# Side-chain replacements in a minibinder against the phosphohistidine phosphatase SixA

The target is bacterial SixA: MDLYLVRHANAHDRDPERWPDDSLRPLTPQGEEDFRRSANGLARLAPRVDVLLSSPFERAWRTAELLAEKEGWPDPKSWTPLEPTLPPEKAAYALEAYEEADFVAVVGHRPGLHELASYLLTGEADGAEITIKKGGVVCVRFSGPFAPGAGQLRWLATPKILRAMTGE

The starting binder has 74 residues: SIDGDTLTIEESDGEKVEIDLSKYSDKEINVVKFKTGTTITNILLVDKDTYSVLPVIVTRDPDGNITVSEENLV

The site spans a SixA strand (Leu153 to Ala157), the following Thr158, a helix bearing Ile161, Ala164 and Met165, and an acidic loop around Asp126. Arg44 and Leu45 lie on another helix. Below, these two residues and all those numbered above 74 belong to the target; the rest, including Leu44, are the binder's unless stated. The binder faces the site mainly through its fourth, fifth and sixth strands.

All structures and binding outcomes here are computed predictions, with no experimental measurement behind them. Each design is compared with the template, the best design so far.

## 1. Asn30→Glu/Asn42→Ser/Ile57→Leu

Asn30 contacts Leu156, Ile57 contacts Arg154, and Asn42 lies against Trp155 while hydrogen-bonding to the Leu156 backbone. With the replacements, predicted affinity is lower. The complex cannot be modelled reliably, so one can only suspect that serine is too short for that bond.

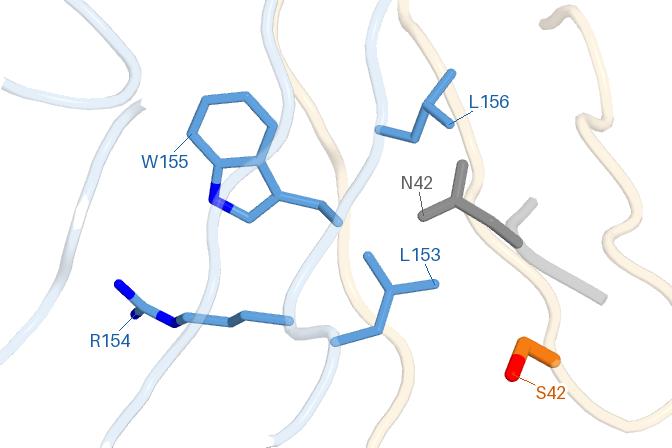
Asn42→Ser overlaid on the template's pose, with the old side chain gray, the new orange and target Leu153 to Leu156 blue. Each close-up shows one of several predicted models, with close polar atoms joined by dashes; the text goes by what most predictions agree on, which may be fewer bonds.

## 2. Ile2→Lys/Leu21→Ala/Val32→Ile/Tyr51→Phe

Ile2 and Leu21 make no lasting target contact, Val32 meets Leu153, and Tyr51 meets Met165 and Gly167. Predicted affinity is essentially unchanged, and the template stays. Ile32 only grazes the target. Phe51 lacks the backbone bond to Arg44 but retains the packing, suggesting that the hydroxyl matters little.

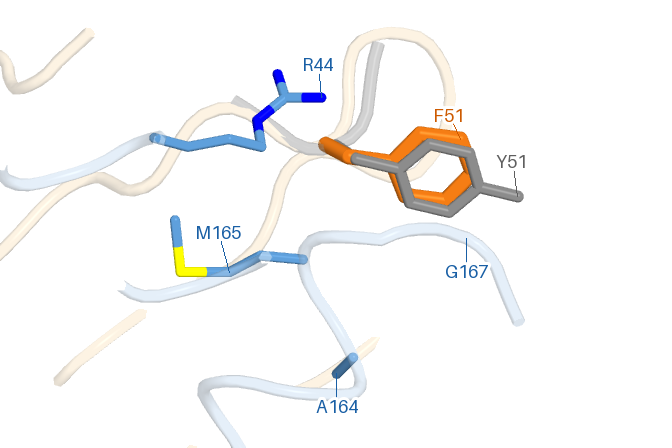
Tyr51→Phe beside target Arg44, Met165 and Gly167.

## 3. Glu28→Asp/Tyr51→Leu/Pro55→Asn

Glu28, on strand four, hydrogen-bonds to the side chain and backbone of Thr158. On strand six, Tyr51 rests against Met165 and Gly167, and Pro55 brushes Trp155. Predicted affinity is much higher, and this design becomes the template.

Asp28 preserves both bonds, Leu51 meets Thr166 and Gly167, and Asn55 hydrogen-bonds to the Arg154 backbone. That bond, impossible for a proline side chain, plausibly helps, although no replacement is isolated. The gain comes despite lost contacts, including Glu71's salt bridge to Arg141.

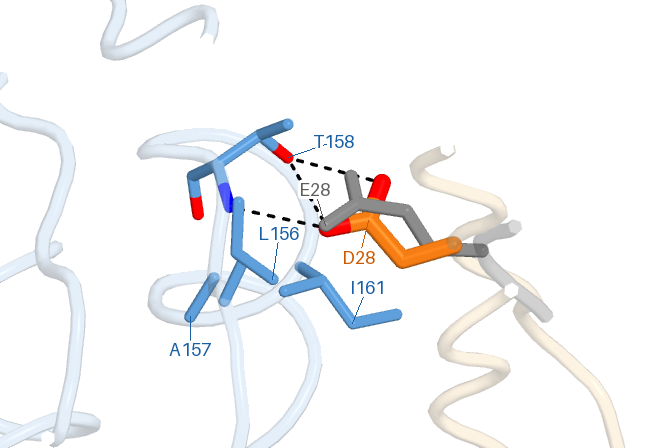
Glu28→Asp beside target Thr158 and Ile161.

## 4. Lys27→Tyr/Asn30→Ile/Lys35→Thr/Leu51→His

Lys27 skims Ile161, Asn30 contacts Leu156, Leu51 contacts Thr166 and Gly167, and the loop residue Lys35 forms salt bridges with Glu124 and Asp126. This set is expected to reduce affinity. Thr35 bonds to Gly127 but cannot pair with the acidic side chains, a likely cost. His51 also loses Thr166.

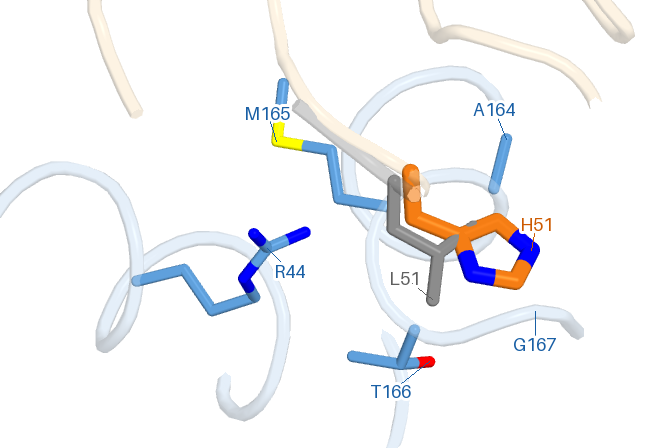
Leu51→His near target Arg44, Thr166 and Gly167.

## 5. Lys33→Leu/Asn42→Tyr/Val53→Met/Glu71→Lys

Lys33 pairs backbones with Glu129, Asn42 bonds to Leu156, Val53 sits against Leu45 and Met165, and Glu71 forms a salt bridge with Arg154. Predicted affinity falls sharply, and no dependable binding mode emerges. Crowding by the larger residues and repulsion between Lys71 and Arg154 are possible causes.

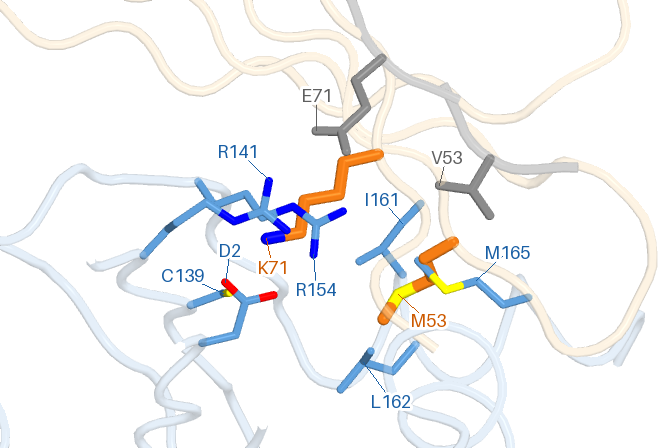
Val53→Met/Glu71→Lys overlaid on the template's pose, near target Arg141, Arg154 and Met165.

## 6. Val31→Ala/Phe34→Tyr/Leu51→Lys/Leu73→Met

Val31 grazes Glu129, Phe34 covers Thr122 and Ala128, Leu51 meets Thr166 and Gly167, and Leu73 meets Leu45 and Trp155. The design has lower predicted affinity. Tyr34 and Met73 retain those partners, whereas Lys51 loses Thr166 and brings a positive charge near Arg44, which may be unfavorable.

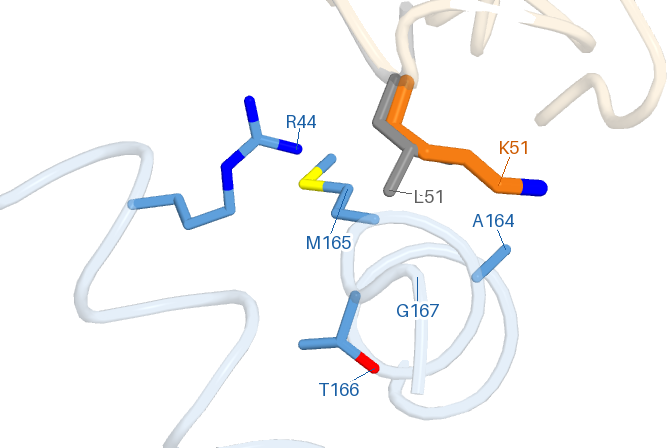
Leu51→Lys near target Arg44, Thr166 and Gly167.

## 7. Lys27→Met/Asp28→Glu/Lys33→Arg/Phe34→Leu

Along strand four, Lys27 skims Ile161, Asp28 bonds to Thr158, Lys33 pairs with the Glu129 backbone, and Phe34 covers Thr122 and Ala128. Together the replacements are expected to enhance affinity, and all pass into the new template. Each keeps its predecessor's partners, while Val32 gains Ile130. Strand four may sit more snugly, but the contacts offer little explanation.

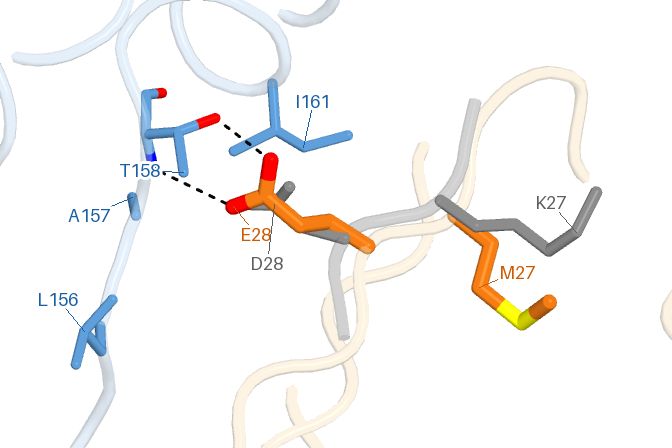
Lys27→Met/Asp28→Glu beside target Thr158 and Ile161.

## 8. Glu28→Leu/Val32→Tyr/Leu51→Lys/Val53→Leu

Glu28 bonds to Thr158, Val32 contacts Ile130 and Leu153, Leu51 contacts Gly167, and Val53 contacts Leu45 and Met165. Predicted affinity is much lower. Leu28 still touches Thr158 but cannot hydrogen-bond through its side chain, and Asn30 loses Leu156. Nonpolar contact probably fails to replace these polar anchors.

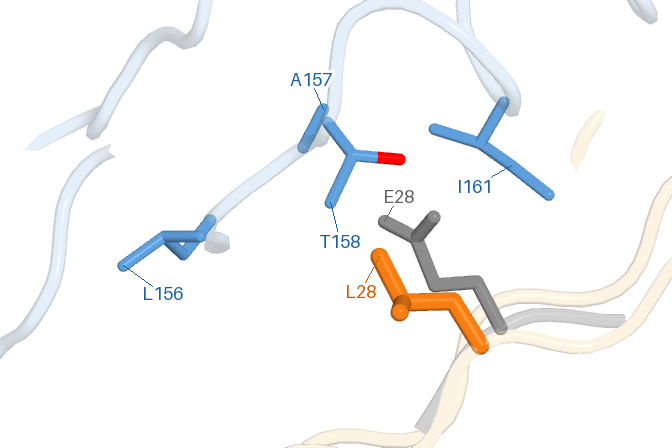
Glu28→Leu beside target Ala157, Thr158 and Ile161.

## 9. Arg33→Lys/Leu51→Asp/Asn55→Tyr

Arg33 and Leu51 bond through their backbones to Glu129 and Arg44 respectively, and Asn55 bonds to the Arg154 backbone. A large drop in predicted affinity follows. The first two bonds survive, but Tyr55 bonds instead to the Leu156 backbone, and Asn30 loses its own bond there. The ring may displace strand four, since Val32 and Leu34 also lose contacts.

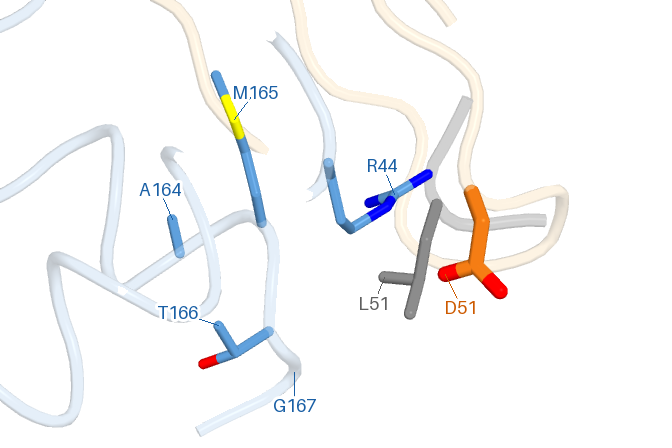
Leu51→Asp near target Arg44 and Gly167.

## 10. Val32→Ser/Leu44→Val/Asn55→Ile

Val32 lies against Ile130 and Leu153, Leu44 on strand five covers Ala157 and Ile161, and Asn55 bonds to Arg154. Predicted affinity is lower here. Ser32 makes only glancing contact, the binder's Val44 no longer reaches Ala157, and Ile55 trades the hydrogen bond for contact with Trp155. Any of these losses could contribute.

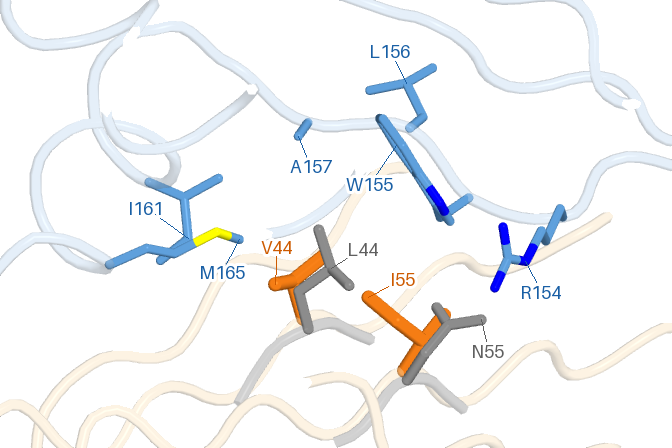
Leu44→Val/Asn55→Ile near target Arg154, Trp155, Ala157 and Ile161.

## 11. Glu28→Trp/Asn30→Trp/Leu51→Trp

Glu28 and Asn30 hydrogen-bond to Thr158 and Leu156 respectively, while Leu51 touches Gly167. The tryptophans are expected to reduce affinity greatly. Trp30 and Trp51 reach more of the target, but the bonds from positions 28 and 30 vanish, and Asp26 and Val46 leave Ala164. Bulk appears a poor substitute for polar pairing.

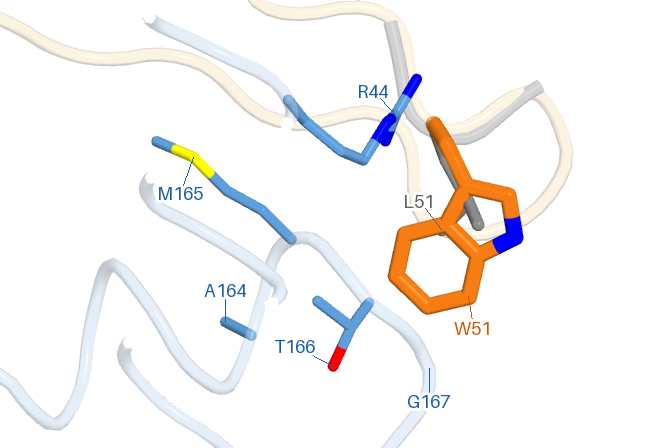
Leu51→Trp near target Arg44 and Met165 to Gly167.

## 12. Lys23→Leu/Asp26→His/Leu34→Met/Val46→Ile

Lys23 has no regular target partner, Asp26 meets Ala164, Leu34 meets Thr122 and Ala128, and Val46 faces Ile161, Ala164 and Met165. Predicted affinity holds about level, so the template is retained. His26 and Ile46 keep the helix contacts, while Met34 loses Ala128. These positions seem to tolerate moderate change.

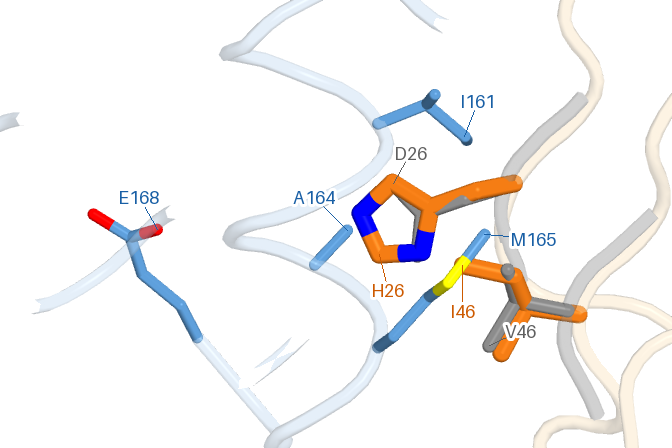
Asp26→His/Val46→Ile beside target Ile161, Ala164 and Met165.

## 13. Asp26→Val/Glu28→Tyr/Leu44→Phe

Asp26 touches Ala164, Glu28 bonds to Thr158, and Leu44 covers Ala157 and Ile161. The result is far lower predicted affinity. The binder's Phe44 adds Leu45, Trp155 and Met165, yet positions 28 and 30 lose their hydrogen bonds, and Val32 and Ile40 leave Leu153. The rings may wedge the surfaces apart.

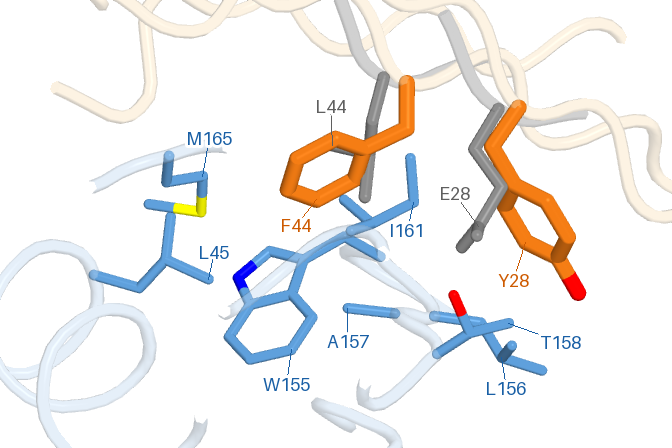
Glu28→Tyr/Leu44→Phe near target Trp155, Thr158 and Met165.

## 14. Leu34→Phe/Asn42→Val/Leu51→Asn

Leu34 contacts Thr122 and Ala128, Asn42 bonds to the Leu156 backbone, and Leu51 touches Gly167. These replacements are expected to reduce affinity. Phe34 adds Leu121, but Val42 offers only nonpolar contact with Leu153 and Trp155, and Asn51 loses Gly167. The missing bond at position 42 is one plausible cause.

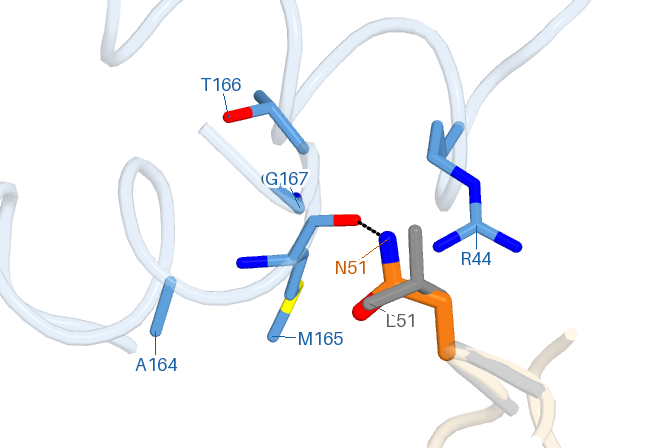
Leu51→Asn near target Arg44 and Gly167.

## 15. Glu28→Leu/Asn42→Met/Val53→Trp/Asn55→Phe

Glu28, Asn42 and Asn55 bond to the backbones of Thr158, Leu156 and Arg154 respectively, and Val53 meets Leu45 and Met165. Predicted affinity declines steeply. The binder's placement is too uncertain to assign contacts, but removing these polar side chains probably leaves the target backbone without partners.

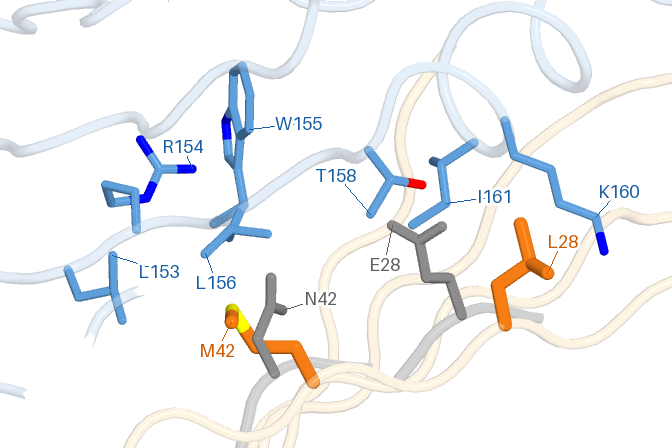
Glu28→Leu/Asn42→Met with target Trp155, Leu156 and Thr158.

## 16. Asp26→Tyr/Asn30→Val/Asn55→Tyr

Asp26 touches Ala164, while Asn30 and Asn55 bond to the target strand. Predicted affinity is much lower. Tyr26 adds Lys160 and Ile161, Val30 touches Leu156 without bonding, and Glu28 loses the Thr158 backbone. As in design 9, Tyr55 bonds to Leu156 while Val32 and Leu34 lose contacts, suggesting the same disturbance.

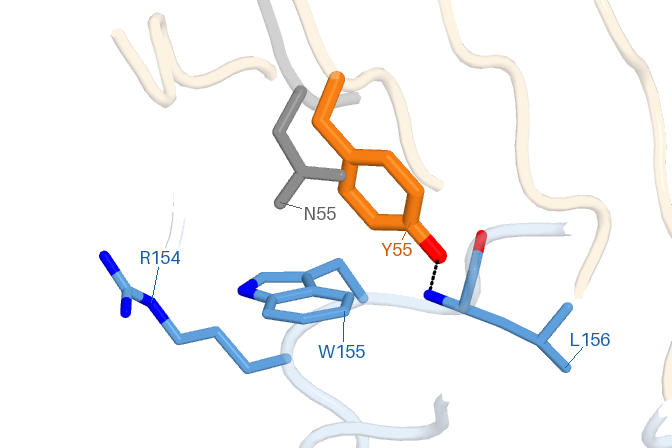
Asn55→Tyr beside target Arg154, Trp155 and Leu156.

## 17. Glu28→Lys/Arg33→Leu/Ile40→Leu

Glu28 bonds to Thr158, Arg33 pairs with the Glu129 backbone, and Ile40 contacts Leu153. The combination is expected to reduce affinity severely. All those interactions disappear, and Lys28 lies against Ala164 instead. Lysine's side chain cannot accept hydrogen bonds as a carboxylate does, which may let the binder slip.

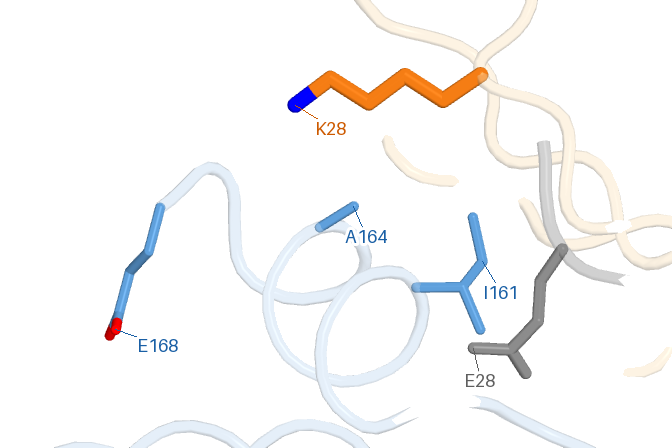
Glu28→Lys, with the template overlaid on the new pose, near target Ile161, Ala164 and Glu168.

## What SixA asks of a binder

Design 7 is the best overall, with much higher predicted affinity than the start. It carries Lys27→Met/Lys33→Arg/Phe34→Leu/Tyr51→Leu/Pro55→Asn, position 28 having returned to glutamate.

Its sequence is: SIDGDTLTIEESDGEKVEIDLSKYSDMEINVVRLKTGTTITNILLVDKDTLSVLNVIVTRDPDGNITVSEENLV

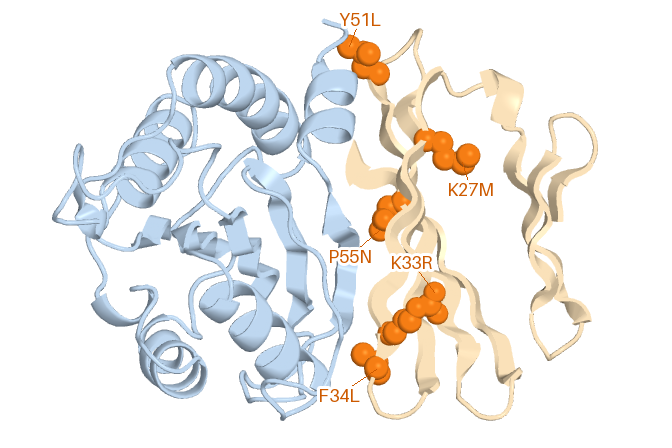
The final complex, with the target pale blue, the binder pale orange and side chains that differ from the start as orange spheres.

Because replacements always come in groups, preferences at single positions are inferences. The predictions chiefly favor a row of polar side chains bonded to the target backbone: glutamate or aspartate at 28 for Thr158, asparagines at 30 and 42 for Leu156, and asparagine at 55 for Arg154.

Around this row, they favor aliphatic residues of moderate size: Val32 and Ile40 against Leu153, Leu34 against Thr122 and Ala128, Leu44, Val46 and Val53 against the helices, and Leu51 beside Gly167. At the edges, Lys35 complements Glu124 and Asp126, Glu71 complements Arg154, and position 33 pairs backbones with Glu129.

The predictions disfavor designs that remove the polar anchors or salt bridges, shrink positions 32 and 44, put a strongly polar residue at 51, or introduce aromatic rings into the central row, even when those rings touch more of the target.